The starting design was a minibinder of 77 residues, set against an O-methyltransferase domain-containing protein from the Terrabacteria group, or possibly one domain of it. Every structure and binding effect described here was predicted by computation, not measured.

The target: MELKENTVQQTLCLPLCGRMIAARKYPDLFPDRDAERIVRELGQDISGRAMYRLQYMWINCVIRQYNLAWEITEYLKKHPRAAVVELGAGLSCLRRQMSSNANPWYCLDMENVIALREKHIPPGEHEHNVVCDLDDFSWFDKIDFNPAEGIVFTAGGLFYYFEKDQVRRLLCAMAERFPGGMITFDAVNSLGLKGVNAEVKLAGNNRTKSFFSLEHPEKELESWSDRIINVSEKDYADGYLKGGYRKSFITRVFNWTMRTFHMGFMLHVEFKQ

The starting binder: LRDLDFEDDGNKELDKIQKEVFDLTEARFGGLDDADDDDFDKKMSKFFVELNEYLKETYGLSEDSTVLQLYHLGYAA

Let's begin with how they sat together. The binder's first helix rested on the target's Phe249 and Ile250, and the acidic loop after it reached the target's Arg246 and Arg252. The second helix lay across target residues Val253, Trp256 and Phe261, while the third extended to Leu191, Lys194 and Met263. Near the binder's amino terminus, Asp9 formed a salt bridge with the target's Lys201. Each variant was built on the best design so far, the current lead, and judged against it.

## Position 34

We begin with glutamate in place of the binder's Asp34, which left the modelled interface about the same. This loop aspartate had only grazed the target, whereas the longer glutamate formed a salt bridge with its Arg246. Nearby, binder Asp33 gained a hydrogen bond to target Tyr52, but both Asp33 and Asp36 lost backbone hydrogen bonds to target Arg252. Perhaps gains and losses cancelled. The swap was not kept.

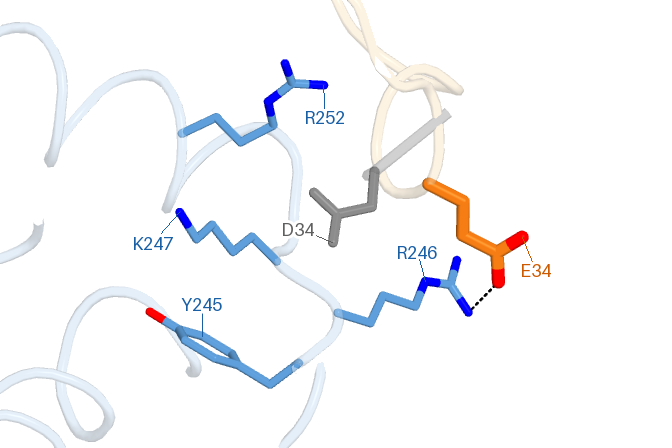
Glutamate (orange) in place of Asp34 (gray), with the target's Tyr245, Arg246, Lys247 and Arg252 in blue. In every panel, a dashed line is a polar contact in that particular model; the text goes by what most predictions agree on, which may be fewer bonds.

## Position 26

Lysine in place of Glu26, in the binder's first helix, made no real difference to the modelled interface. Both residues leaned against the target's Phe249, which suggests that this contact relied on the carbon stretch they share more than on charge. The starting design remained the current lead.

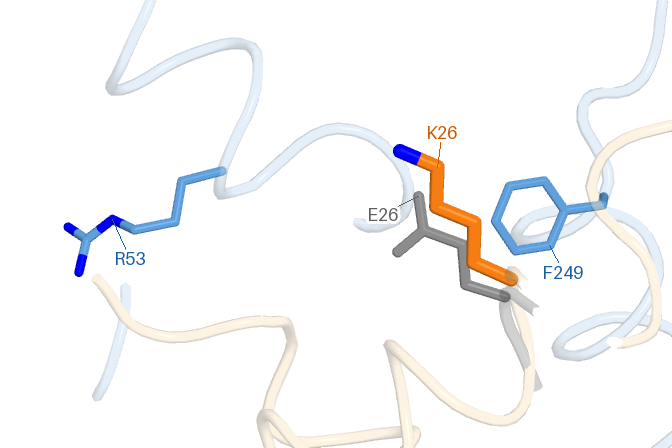
Lysine in place of Glu26, shown with the target's Arg53 and Phe249.

## Position 40

With aspartate in place of the binder's Phe40, the modelled interface deteriorated sharply. From the second helix, the phenylalanine had nestled against target residues Arg252, Val253 and Trp256; the variant could not be placed reliably at all. You might expect an acid to suit the arginine, but a short, charged side chain was probably a poor cover for the hydrophobic surface beside it.

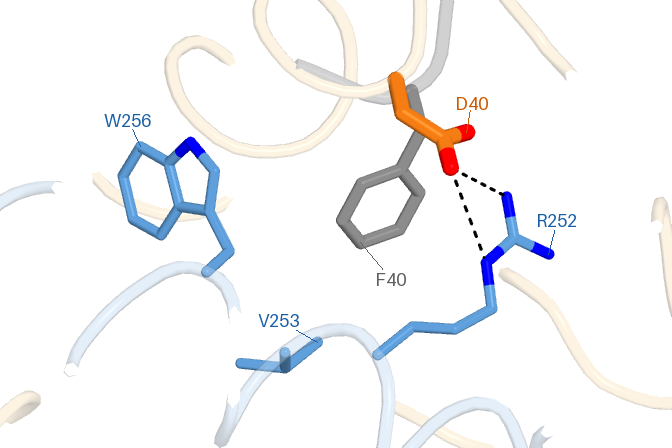
Aspartate in place of Phe40, with target residues Arg252, Val253 and Trp256.

## Position 30

Next came tryptophan in place of Gly30, and the modelled interface deteriorated badly. The glycine, in the loop just past the binder's first helix, had only brushed the target's Phe249. No dependable arrangement emerged for the variant. The bulky ring may have lacked room, or the loop may have needed backbone angles that glycine adopts most easily.

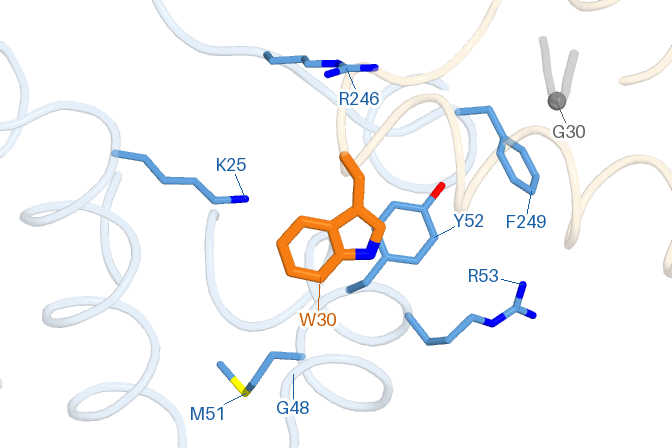
Tryptophan in place of Gly30, laid onto the earlier pose, with target residues including Tyr52, Arg53, Arg246 and Phe249.

## Position 29

Glutamine in place of the binder's Phe29 brought a large deterioration in the modelled interface. At the end of the first helix, the phenylalanine had met the target's Phe249, one aromatic side chain against another. With glutamine, the binder's position became uncertain, plausibly because a polar amide could not supply that hydrophobic packing.

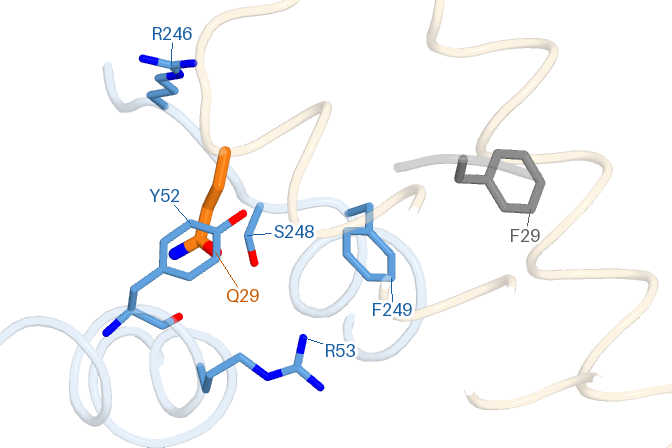
Glutamine in place of Phe29, laid onto the earlier pose, with target residues including Arg246, Ser248 and Phe249.

## Position 44

What about glutamine in place of Met44, in the binder's second helix? The modelled interface deteriorated severely. Methionine had lain against the target's Val253 and Trp256, and the variant yielded no trustworthy complex. Since the two side chains are similar in length, the likely trouble was polarity: an amide is costly to bury without hydrogen-bond partners.

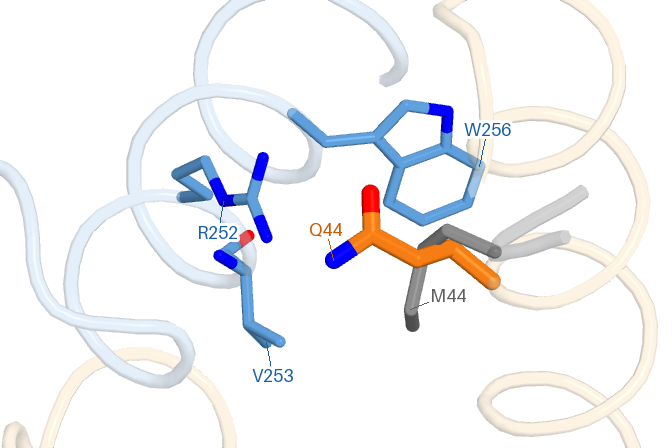
Glutamine in place of Met44, beside the target's Arg252, Val253 and Trp256.

## Position 44 again

With serine in place of Met44, the modelled interface deteriorated greatly, and again the binder had no convincing placement. Serine is polar and also much shorter, so it would struggle to fill the space against the target's Val253 and Trp256. Together, these variants suggested a need for hydrophobic bulk here. Neither was carried forward.

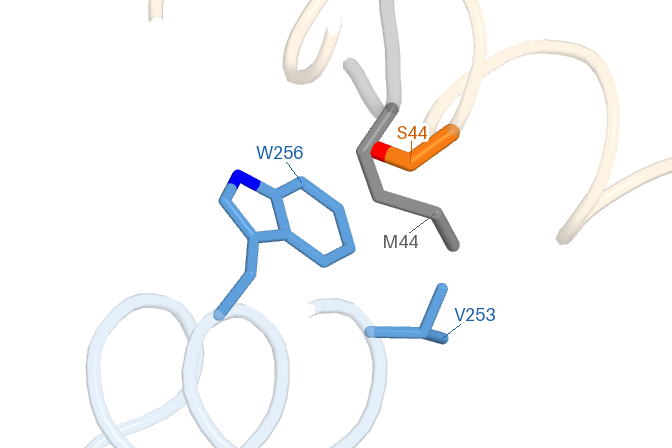
Serine in place of Met44, beside the target's Val253 and Trp256.

## Position 32

Isoleucine in place of the binder's Leu32 left the modelled interface essentially unchanged. Either loop residue hydrogen-bonded to the target's Arg252 through its backbone, which may explain why side-chain branching mattered little. Binder Asp36 lost its backbone bond to that arginine at no evident cost. The starting design stayed the current lead.

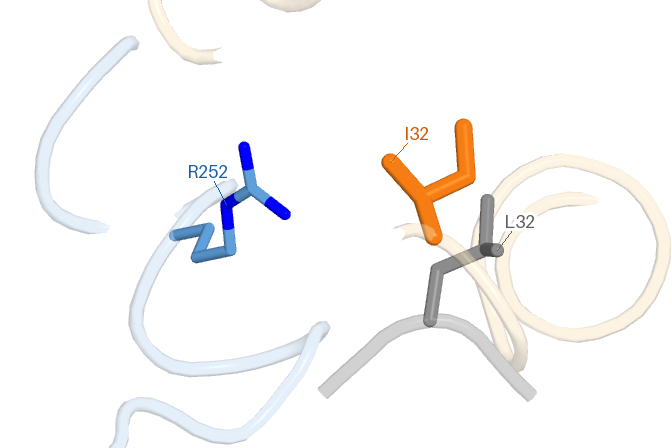
Isoleucine in place of Leu32, with the target's Arg252.

## Position 7

With leucine in place of Glu7, in the binder's amino-terminal loop, the modelled interface deteriorated. Neither residue touched the target consistently, so local contacts don't explain this. The binder did shift, losing the salt bridge from its Asp9 to target Lys201 and the backbone bond from its Asp36 to target Arg252, so the effect may have been indirect.

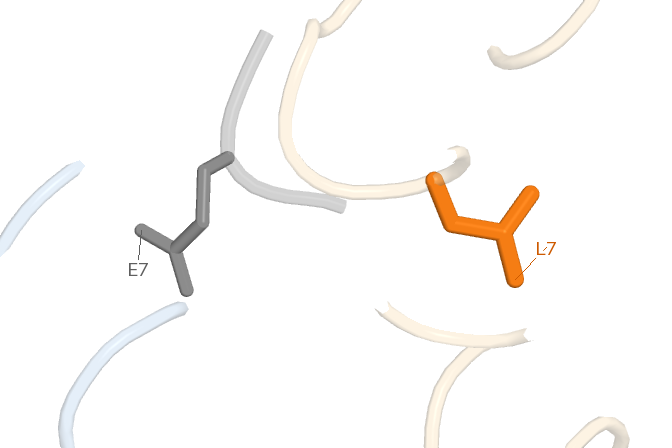
Leucine in place of Glu7, with the old binder laid onto the new pose and no target residue close enough to draw.

## Position 35

Then came methionine in place of the binder's Ala35, and the modelled interface improved. The alanine had made only glancing contact with the target's Arg252. Methionine hydrogen-bonded to it through the backbone, while neighbouring Asp36 gave up its own such bond. The loop may have settled more favorably, though these contacts don't reveal what the side chain contributed. This variant became the current lead.

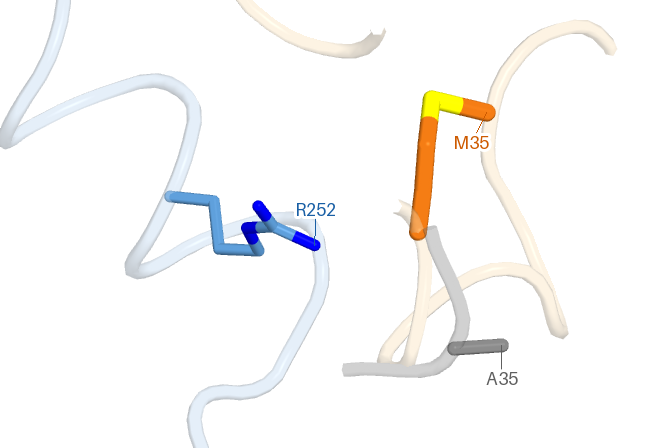
Methionine in place of Ala35, near the target's Arg252, with the old binder laid onto the new pose.

## Position 76

With aspartate in place of Ala76, in the binder's third helix, the modelled interface held steady. Both residues merely skimmed the target's Arg53, so the added negative charge made no salt bridge. Elsewhere, binder Asp33 gained packing against target Arg246, without evident benefit. The swap was set aside.

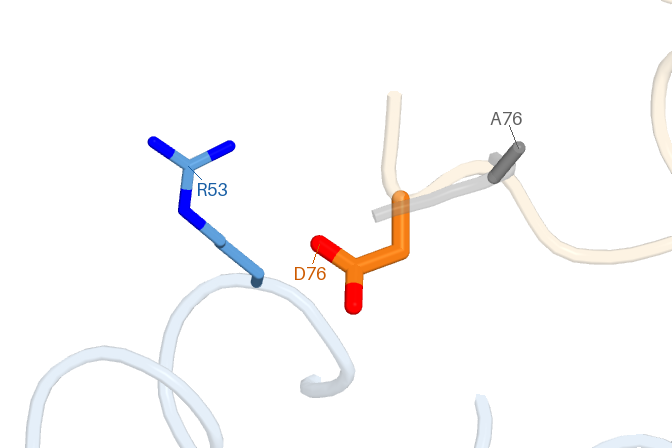
Aspartate in place of Ala76, near the target's Arg53, with the old binder laid onto the new pose.

## Position 48

Arginine in place of the binder's Phe48 made the modelled interface deteriorate. This second-helix position still touched the target's Trp256 and Phe261, but a charged group probably suited those rings less well. The binder also moved. Its Asp37 gained packing and a salt bridge with target Arg259, yet came near the like charge of target Asp238. Binder residues Phe22, Phe29 and Asp33 lost their packing against the target's Phe254, Phe249 and Ser248, respectively.

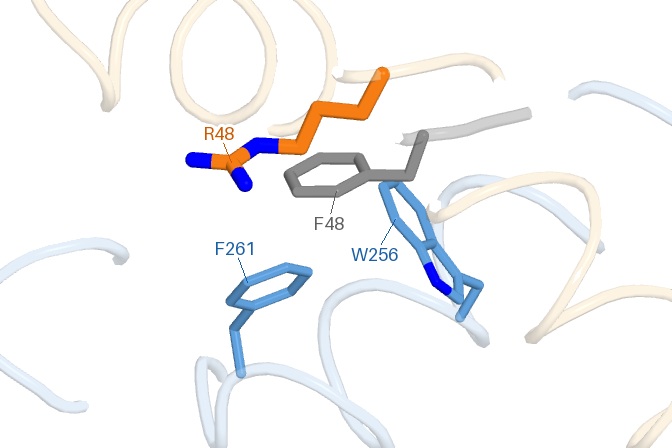
Arginine in place of Phe48, with the target's Trp256 and Phe261.

## Position 36

The next variant had tyrosine in place of the binder's Asp36, and its modelled interface deteriorated. Both loop residues made only faint contact with the target's Arg252, and the losses fell on their neighbours. Binder Asp33 lost its salt bridge to target Arg246 and its backbone bond to Arg252, while binder Asp37 lost its salt bridge to Arg252. A bulky, neutral ring may have disturbed how the loop presented its acids.

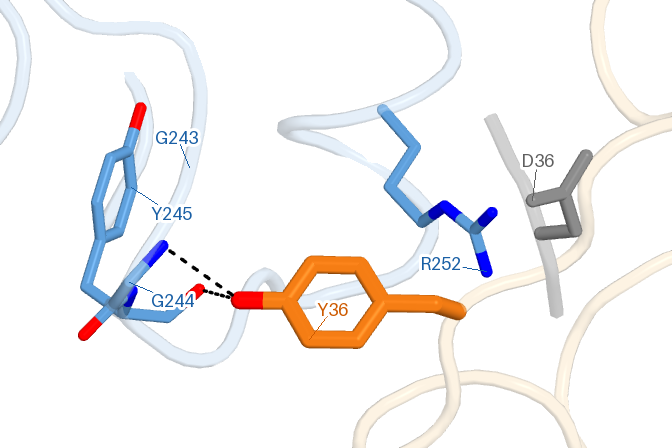
Tyrosine in place of Asp36, with the target's Gly243, Gly244, Tyr245 and Arg252, and the old binder laid onto the new pose.

## Position 30 again

With phenylalanine in place of the binder's Gly30, the modelled interface deteriorated steeply. Glycine had scarcely reached the target's Phe249, and the variant gave no reliable structure in which to look for a ring-to-ring contact. As with tryptophan, crowding or lost backbone freedom could be responsible; these large replacements could not tell us which.

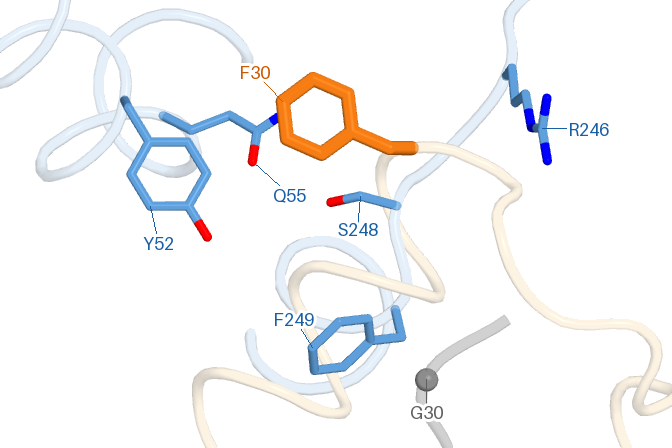
Phenylalanine in place of Gly30, laid onto the earlier pose, with target residues including Tyr52, Gln55 and Phe249.

## Position 71

With phenylalanine in place of Tyr71, in the binder's third helix, the modelled interface improved. Tyrosine had rested against the target's Val253 and Phe254. The binder now shifted, and phenylalanine met the target's Gly195, Phe254 and Met263. Removing the hydroxyl plausibly let the ring settle into a largely nonpolar site.

Elsewhere, binder residues Glu7, Phe22 and Asp64 gained packing against the target's Ala198, Phe249 and Leu191, respectively. In exchange, binder Asp9 lost its salt bridge to target Lys201, and binder Phe40 left target Trp256. The swap was kept.

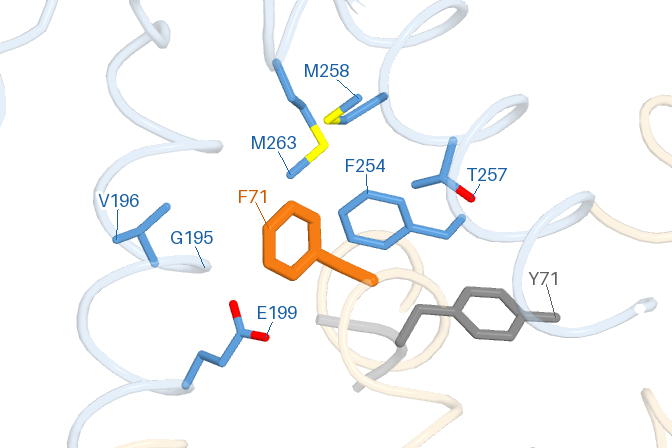
Phenylalanine in place of Tyr71, with target residues including Gly195, Phe254 and Met263.

## The resulting design

The best design overall carried methionine in place of Ala35 and phenylalanine in place of Tyr71, and its modelled interface was greatly improved over the start, with a confidently predicted arrangement.

Its sequence: LRDLDFEDDGNKELDKIQKEVFDLTEARFGGLDDMDDDDFDKKMSKFFVELNEYLKETYGLSEDSTVLQLFHLGYAA

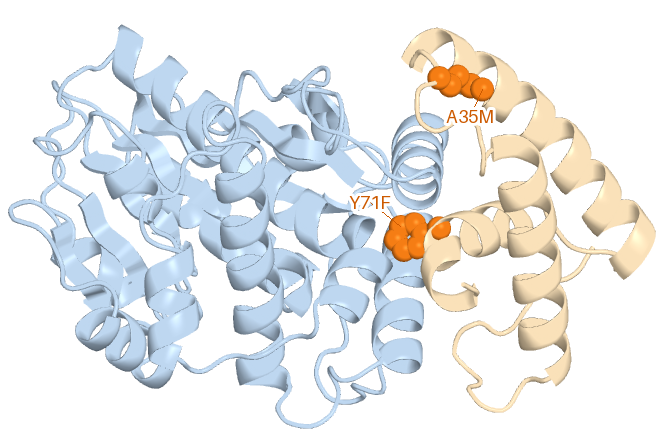
The whole final complex, with the target in pale blue, the binder in pale orange and the side chains of Met35 and Phe71 as orange spheres.

So what does this target want? The predictions favored hydrophobic cover for its helix running from Phe249 to Phe261. On the binder, that meant aromatic rings at positions 29, 40 and 48, a long nonpolar side chain at 44, and phenylalanine over tyrosine at 71. In the final model, the binder's Val67, Leu68, His72 and Tyr75 also lined the target helix spanning Leu191 to Leu202, although no swap tested them.

Beside that core, the predictions favored an acidic loop region, with binder Asp33 and Asp34 facing target Arg246, and binder Asp37 and the Met35 backbone engaging target Arg252. Binder positions 26, 32, 34 and 76 tolerated the swaps tried without clear gain. What the predictions argued against was leucine at 7, bulky rings at loop positions 30 and 36, and polar or charged side chains at 29, 40, 44 and 48.